User: The target is a DUF3108 domain-containing protein from Pedobacter, possibly just one domain of it.

Its sequence is: MNLYSYFFVAGASAFCFLISRPAAAQETKVDPIIIKADRNTLLRSFIDLDGGKRVSHAISIGSPMQVHYTYDADNGELVLLWKGEFLDATPMWHDRGDGSSRPLGKAIQIGDAIPQIQRLATLQSELKKDTTGSGFKPKGYTLDASGLPVFKYRIYGLSVKDMTRVIDGSQGIRREIEAEGSAKDLYLCLARANAIEQKDGKYVISDKAYSITVEDEKALKPVVRTIQGTQELLVPFQGKIIYSILFNQ

The starting 91-residue minibinder is: MDGEIEEIELVSPSGRSIDPVRVDLDSLREFRRDFGIRPTSDVVSISVRRESEDEIVVEYEDSNGNDWEFSIPSGDRERLVQHVLQILLFP

Predicted starting complex, target first:
């Protein structure tokens, strides 16, 4: 990879202006831009979800273990999970930056681009569809030496750290969310689906594409509720939660 | 402020210091326009600093008033350059 070519291209707008305006020639052939995950890899892009909702600050994390996920930095939520090859960035560049990067495996949608942490007055309260009123502020991330991120944001007066890792054997991902500060009536919505079945210590989610396990489940007391025909897995949030999302066998 | 220039000191993969990369924000916006890149926000300011021997911090403010901070290991220059470019093009 020529590291200077990106900077040169970014700064070369003034240079190209001095030489001449490029001809209006249109390329009829598009070279693919495939992002491999030969090492832990992070890519910012747009990601379009089913139903047409666009995640504008999507951060996709690729792993050599061939398990990948997409984080929505505007909501602190994981939205996609898949196995296989990592990411096709071709539409993002060749649709003039208006395109979405595309997972190269069959993506499982695990979030709906809504806040992961929710303040609910009662267990009959509907989930909020955006961060309005929460004081949400994205705060970026810290990469460790292996290129793995800890995502950061503020919400409801809390400072949140959010770390996800691929589980040995490529079985799924394990997510740890930890917050500093204090707030009441907080929950994480871990899944929304037509059906959530609790079996053998797992929550089996819609069409059985994946399951969820929650560490310290007895102490945290997760709830499966039904709102307008949709089932939701909620976990009270008291400052720390660890859970895993597992591909079904 | 339109036309504000940010200087970003970069170190080559071989460890040699190179001249700071000057990023003209108006030229960056013109480049995005010419290639049809349409971010949902813009970069108001950006800085890159060495926080410690092993840590580089990239901070930027977007046009929506958010402050972003990214901490990257100093030995992974390729990631640093890729992150700065991604932030400038798709803030």
């Amino acid at each position: 990879m020529n590291l200077y070519s990106y900077f040169f291209v970014a700064g070369a707008s003034a240079f190209c202006f001095l030489i001449s305006r490029p001809a209006a020639a249109q390329e009829t052939k598009v070279d693919p831009i495939i992002i491999k995950a030969d090492r832990n890899t992070l890519l910012r892009s747009f990601i379009d979800l089913d139903g047409g909702k666009r995640v504008s600050h999507a951060i996709s994390i690729g792993s050599p273990m061939q398990v990948h996920y997409t984080y929505d930095a505007d909501n602190g939520e994981l939205v996609l999970l898949w196995k296989g090859e990592f990411l096709d960035a071709t539409p993002m560049w060749h649709d003039r930056g208006d395109g979405s990067s595309r997972p190269l495996g069959k993506a499982i949608q695990i979030g709906d681009a809504i806040p992961q942490i929710q303040r609910l007055a009662t267990l009959q309260s509907e989930l909020k569809k955006d961060t309005t009123g929460s004081g949400f502020k994205p705060k970026g991330y810290t990469l460790d030496a292996s290129g793995l991120p800890v995502f950061k944001y503020r919400i409801y007066g809390l400072s949140v750290k959010d770390m996800t890792r691929v589980i040995d054997g490529s079985q799924g991902i394990r997510r740890e969310i930890e917050a500093e500060g204090s707030a009441k009536d907080l929950y994480l919505c871990l899944a929304r689906a037509n059906a959530i079945e609790q079996k053998d210590g797992k929550y089996v989610i819609s069409d059985k594409a994946y399951s969820i396990t929650v560490e310290d489940e007895k102490a945290l007391k997760p709830v499966v509720r039904t709102i307008q025909g949709t089932q939701e897995l909620l976990v009270p949030f008291q400052g720390k939660i660890i859970y895993s999302i597992l591909f079904n066998q | 402020m339109d036309g504000e220039i940010e200087e970003i000191e970069l170190v080559s993969p071989s460890g040699r210091s190179i001249d700071p990369v000057r990023v003209d924000l108006d030229s960056l916006r013109e480049f995005r326009r010419d290639f049809g890149i349409r971010p949902t926000s813009d970069v108001v300011s950006i800085s890159v600093r060495r926080e410690s021997e092993d840590e580089i911090v990239v901070e930027y403010e977007d046009s929506n008033g958010n402050d972003w901070e990214f901490s990257i290991p100093s030995g992974d220059r390729e990631r640093l350059v890729q992150h700065v470019l991604q932030i400038l093009l798709f803030p």

Where does it sit?

Model: The binder's fifth strand pairs with the target strand running from K139 to L143, while its second helix lies near target R39, R44 and F7. All structures and outcomes here are computed, and none has been checked by experiment.

User: The first candidate mutates the binder with Y60W, P73I and L85V. What happens?

Model: Originally, Y60 hydrogen-bonds to target R44, P73 touches L143 and D144, and L85 touches Y6 and F7. Predicted binding is reduced. I73 adds a backbone hydrogen bond with L143, but W60 hardly reaches R44, V85 keeps only F7, and the binder shifts. No single mutation can be blamed.

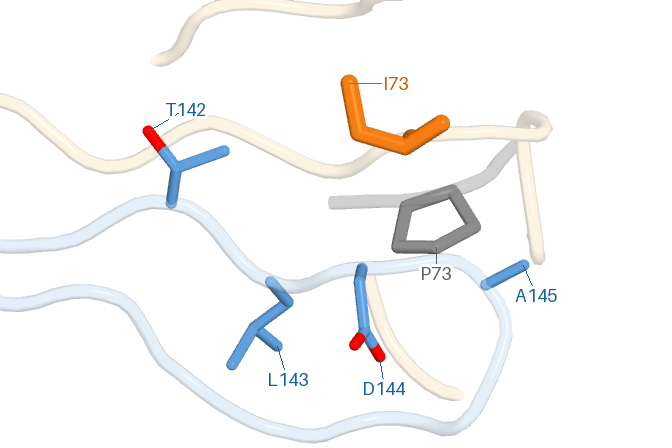
P73I near target T142 to A145, with the old side chain gray, the new one orange and target residues blue. Here and below, any dashes link polar atoms that lie close in one sampled model; the text counts only contacts that most of the models share.

User: What about V23S on the starting design?

Model: V23 is a loop residue without steady target contact. Predicted affinity rises, making this the current lead. S23 makes no steady contact either, and although the binder repositions, the contacts don't explain the gain.

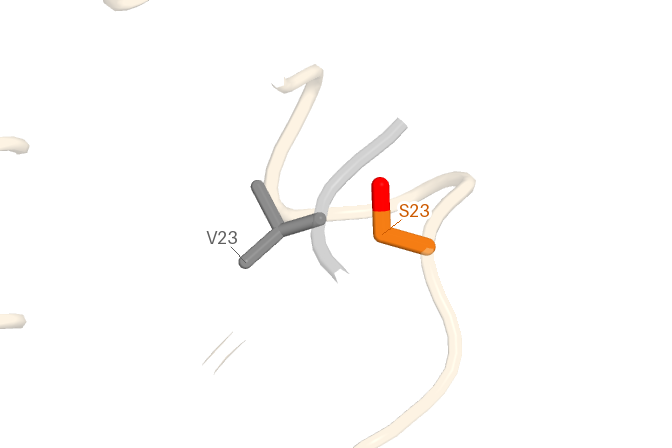
V23S, with no target residue close enough to draw.

User: And P73M on that lead?

Model: The loop proline rests against target L143. Methionine is predicted to diminish binding. It gains a backbone bond with L143 and touches D144, but the binder moves, losing contacts with F46 and G140. Those losses may outweigh the new bond.

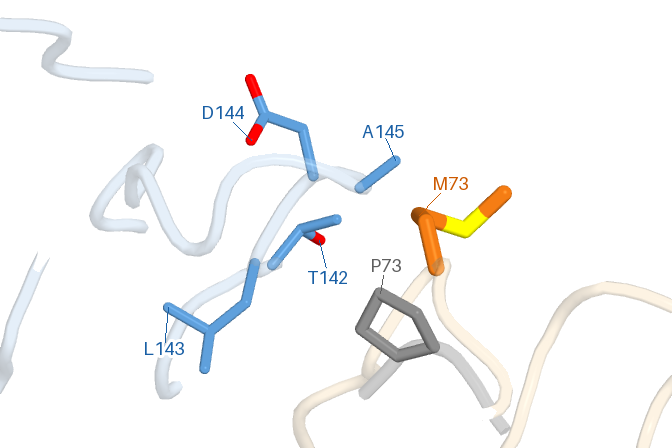
P73M beside target T142 to A145.

User: How do G36F, F70Y and P73S fare together?

Model: G36 grazes target H94, F70 lies on G140 and Y141, and P73 meets L143. Predicted binding is weaker. Y70 adds a hydrogen bond to R44 and S73 a backbone bond with L143, while F36 only skims the W93 region. The binder shifts and loses P138, but the cause is unclear.

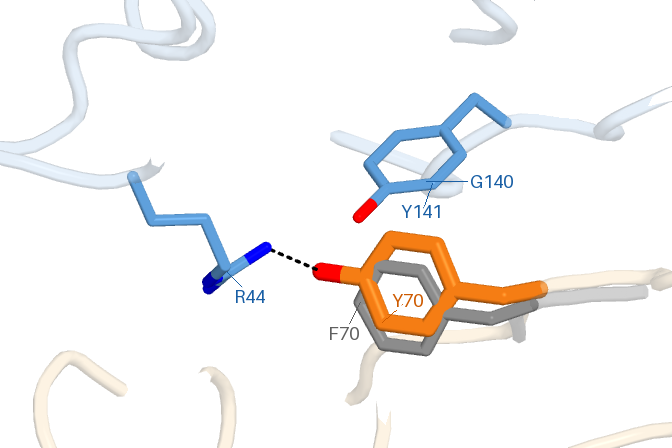
F70Y with target R44, G140 and Y141.

User: What does L85K do?

Model: L85, on the second helix, touches target Y6. Predicted affinity falls. Lysine finds no steady partner, suggesting that a charged side chain suits this aromatic patch less well than leucine.

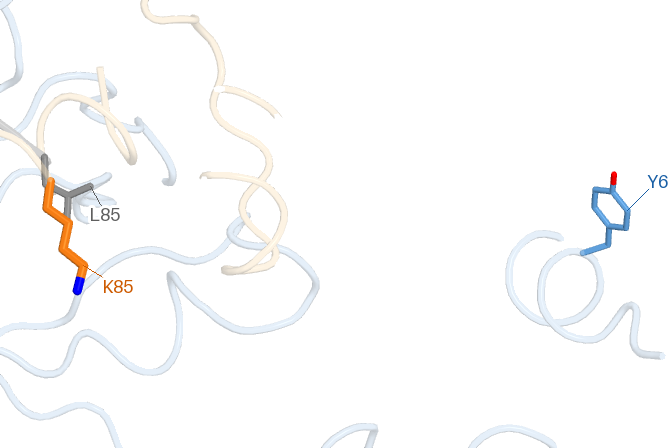
L85K near target Y6.

User: And Q82E?

Model: Q82, on the same helix, has no lasting target contact. Predicted binding is improved, and this becomes the current lead. E82 forms a salt bridge with target R39, touches L3 and hydrogen-bonds to its backbone. As the binder shifts, its L10, V11 and P13 engage target Y4 and F8. The negative charge probably helps anchor the target's N-terminal helix.

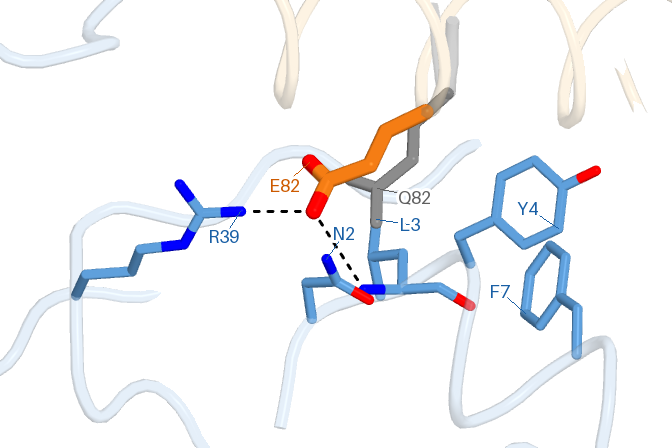
Q82E with target N2, L3, Y4, F7 and R39.

User: How does L10P compare?

Model: L10, in the first strand, now lies against target Y4. Predicted binding is reduced. Proline loses that contact, the binder moves, and V11's backbone bond to Y4 and P13's contacts with F8 and G11 disappear. Leucine seems to hold this segment against the target.

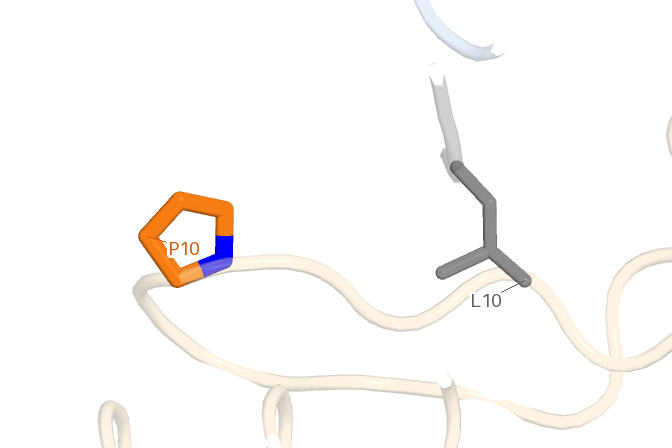
L10P, with the old binder overlaid on the new pose and no target residue close enough to draw.

User: What about I37F?

Model: I37 sits in a loop against target W93, R96 and G97. The mutation is predicted to diminish binding. Phenylalanine keeps those partners, but L10 loses Y4, and P13 loses G11 and A12. The ring may disturb the neighboring interface.

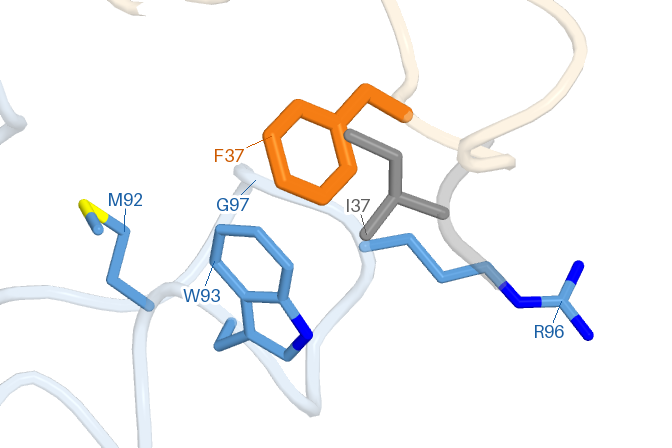
I37F with target M92, W93, R96 and G97.

User: And L10S?

Model: This again replaces the leucine on target Y4. Predicted affinity falls sharply. Serine makes no steady contact, and V11 and P13 lose the same contacts as with proline. Both results point to a need for leucine's hydrophobic reach, though the contacts don't show why serine costs more.

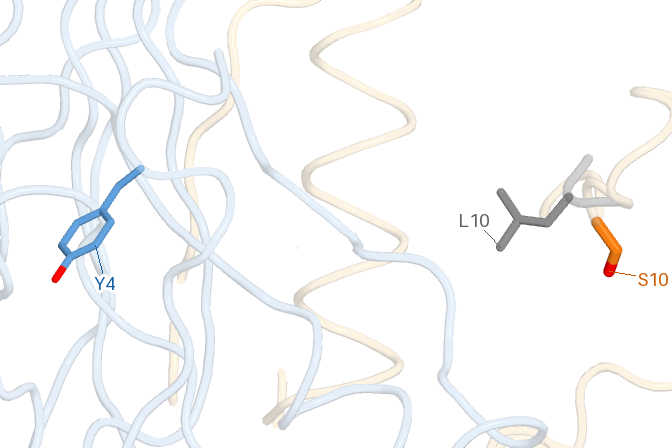
L10S near target Y4.

User: What comes of F35Y?

Model: F35, on the first helix, contacts target F7 and G11, and its backbone hydrogen-bonds to W93. Predicted binding is weaker. Tyrosine merely brushes F7, and binder L89 loses F7 too. The added hydroxyl probably fits this nonpolar spot poorly.

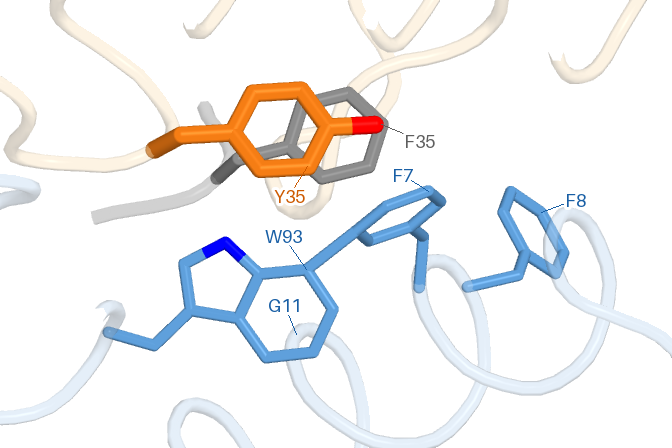
F35Y with target F7, F8, G11 and W93.

User: Suppose F35A, I37L and L89Q are combined.

Model: F35 and L89 share target F7, while I37 covers W93, R96 and G97. Predicted binding is greatly reduced. A35 and L37 make no steady contact, Q89 only grazes W93 and G97, and the binder shifts off Y4 and F8. Lost hydrophobic packing is the likely cause, with each mutation's share unknown.

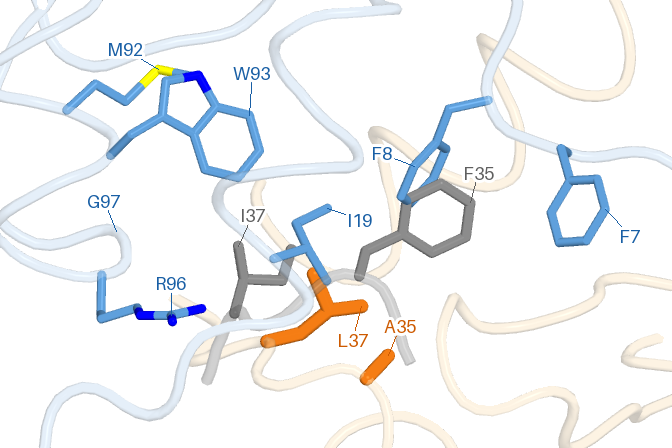
F35A and I37L with target F7, F8, I19, M92, W93, R96 and G97.

User: What about F70N, P73L and H83E?

Model: F70 lies on target G140 and Y141, P73 on L143 and D144, and H83 touches and hydrogen-bonds to Y141. The trio is predicted to boost binding and becomes the current lead. N70 hydrogen-bonds to Y141's side chain and backbone. L73 touches T142 through D144 and, having the backbone NH that proline lacks, bonds with L143. E83 keeps Y141 and adds a salt bridge with R44. Better strand pairing and charge matching plausibly contribute, but the credit is collective.

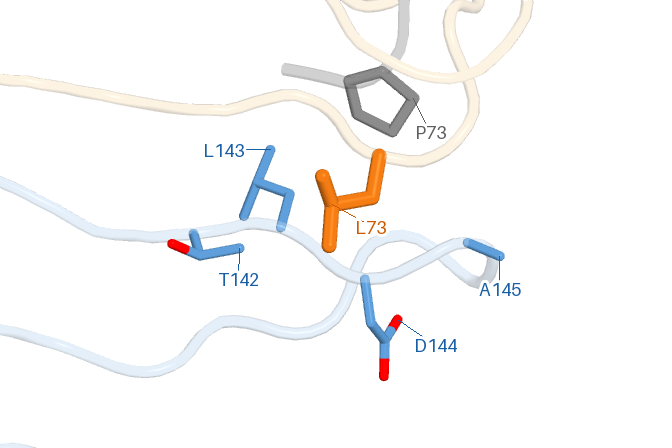
P73L beside target T142 to A145.

User: How do L73V, E83T and P91A do from there?

Model: L73 spans target T142 to D144, E83 engages R44 and Y141, and P91's backbone bonds to H57. Predicted affinity drops steeply. A91 and V73 retain their backbone bonds, but V73 loses T142, and T83 gives up the salt bridge and the Y141 hydrogen bond. Losing glutamate's interactions is a plausible cause, though it isn't isolated.

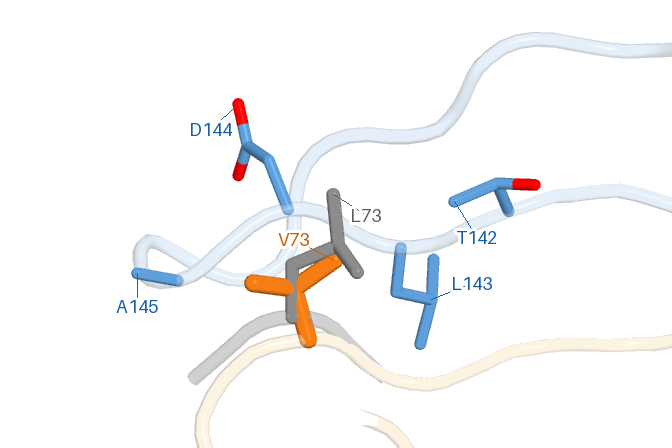
L73V beside target T142 to A145.

User: And S71G?

Model: S71, in the fifth strand, makes backbone bonds with target Y141 and L143 and touches T142. Predicted binding is essentially unchanged, so the current lead stays. Glycine keeps both bonds, suggesting that the backbone does the work here. Binder E69 loses its salt bridge with K152 at no evident cost.

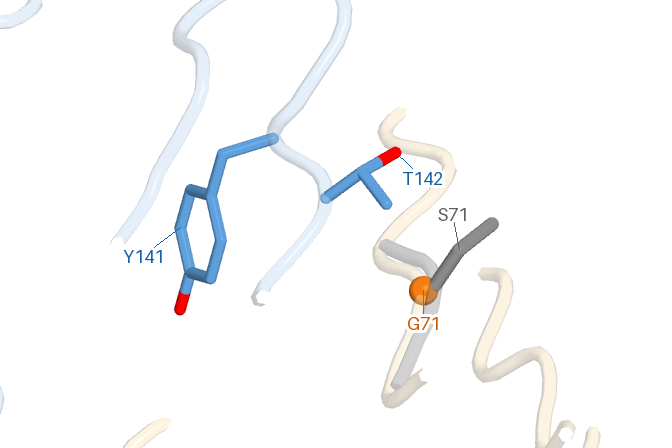
S71G with target Y141 and T142.

User: What does N70W do?

Model: N70 touches target Y141 and makes two hydrogen bonds to it. Predicted binding is much weaker. Tryptophan contacts R44, I59, G140 and Y141 but loses both bonds, and binder E69 loses its backbone pairing with K139. The bulky ring probably disrupts the strand pairing.

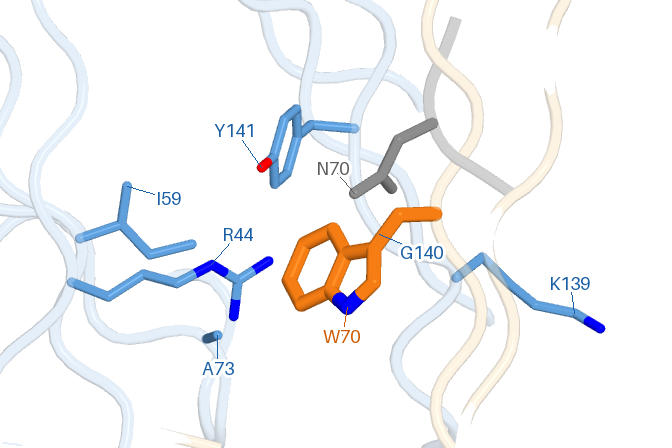
N70W with target R44, I59, A73, K139, G140 and Y141.

User: How about F35R, Y60H and E69V?

Model: F35 engages target F7 and W93, Y60 hydrogen-bonds to R44, and E69 pairs with K139 and Y141 while salt-bridging K152. The set is predicted to diminish binding greatly. R35 leaves F7, H60 scarcely reaches R44, and V69 keeps the pairing but loses K152. Since that salt bridge looked dispensable with S71G, the other losses may matter more.

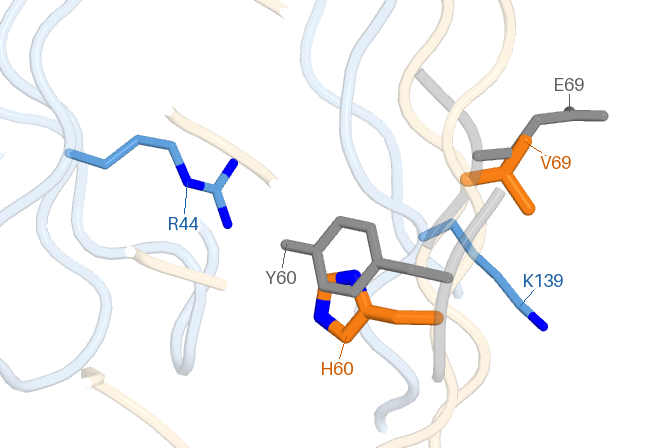
E69V and Y60H with target R44 and K139, the old binder overlaid on the new pose.

User: And F90D?

Model: F90, in the C-terminal loop, rests on target R44, S45 and M92, with a backbone bond to R44. Predicted affinity falls substantially. Aspartate forms a salt bridge with R44 but loses the backbone bond, S45 and M92. Charge apparently cannot replace the ring's packing.

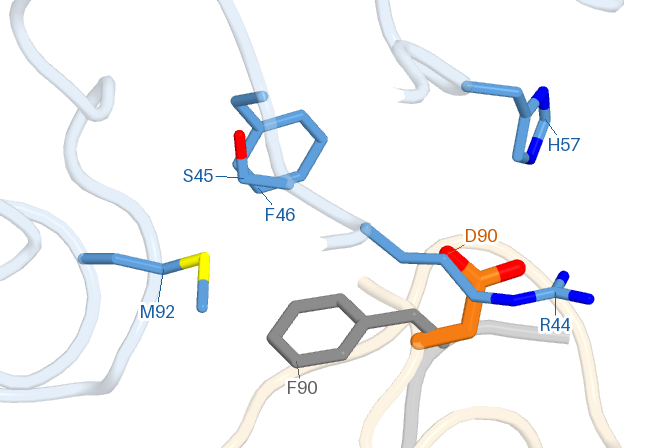
F90D with target R44, S45, F46, H57 and M92.

User: Which design is best overall, and what does this target want?

Model: The best carries V23S, F70N, P73L, Q82E and H83E, and its predicted binding is much stronger than the starting design's.

Its sequence is: MDGEIEEIELVSPSGRSIDPVRSDLDSLREFRRDFGIRPTSDVVSISVRRESEDEIVVEYEDSNGNDWENSILSGDRERLVEEVLQILLFP

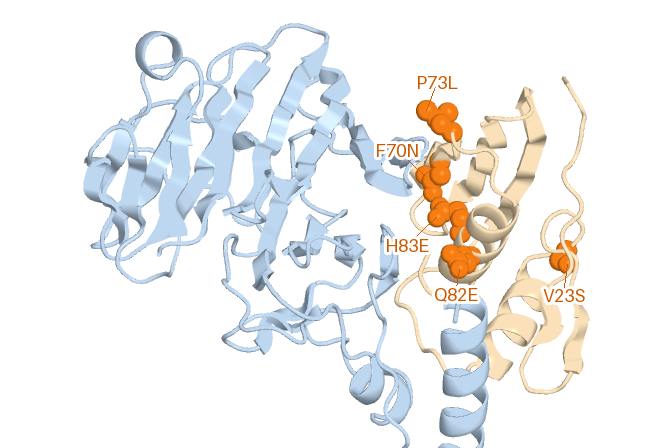
The final complex, target pale blue and binder pale orange, with side chains that differ from the start as orange spheres.

The predictions favor backbone pairing of binder positions 69 to 73 with target K139 to L143. Position 70 suits a small hydrogen-bonding side chain over tryptophan, and 71 tolerates glycine. Leucine at 73 belongs to the best design, but its backbone bond is no guarantee, since methionine makes it too.

They also favor glutamate at binder position 82, facing target R39 and L3, and probably at 83, facing R44 and Y141. Hydrophobic side chains suit the rest: binder L10 on target Y4, F35 and L85 on F7, I37 on W93, and F90 against R44 and M92. They weigh against serine or proline at 10, tyrosine at 35, added bulk at 37, lysine at 85 and aspartate at 90.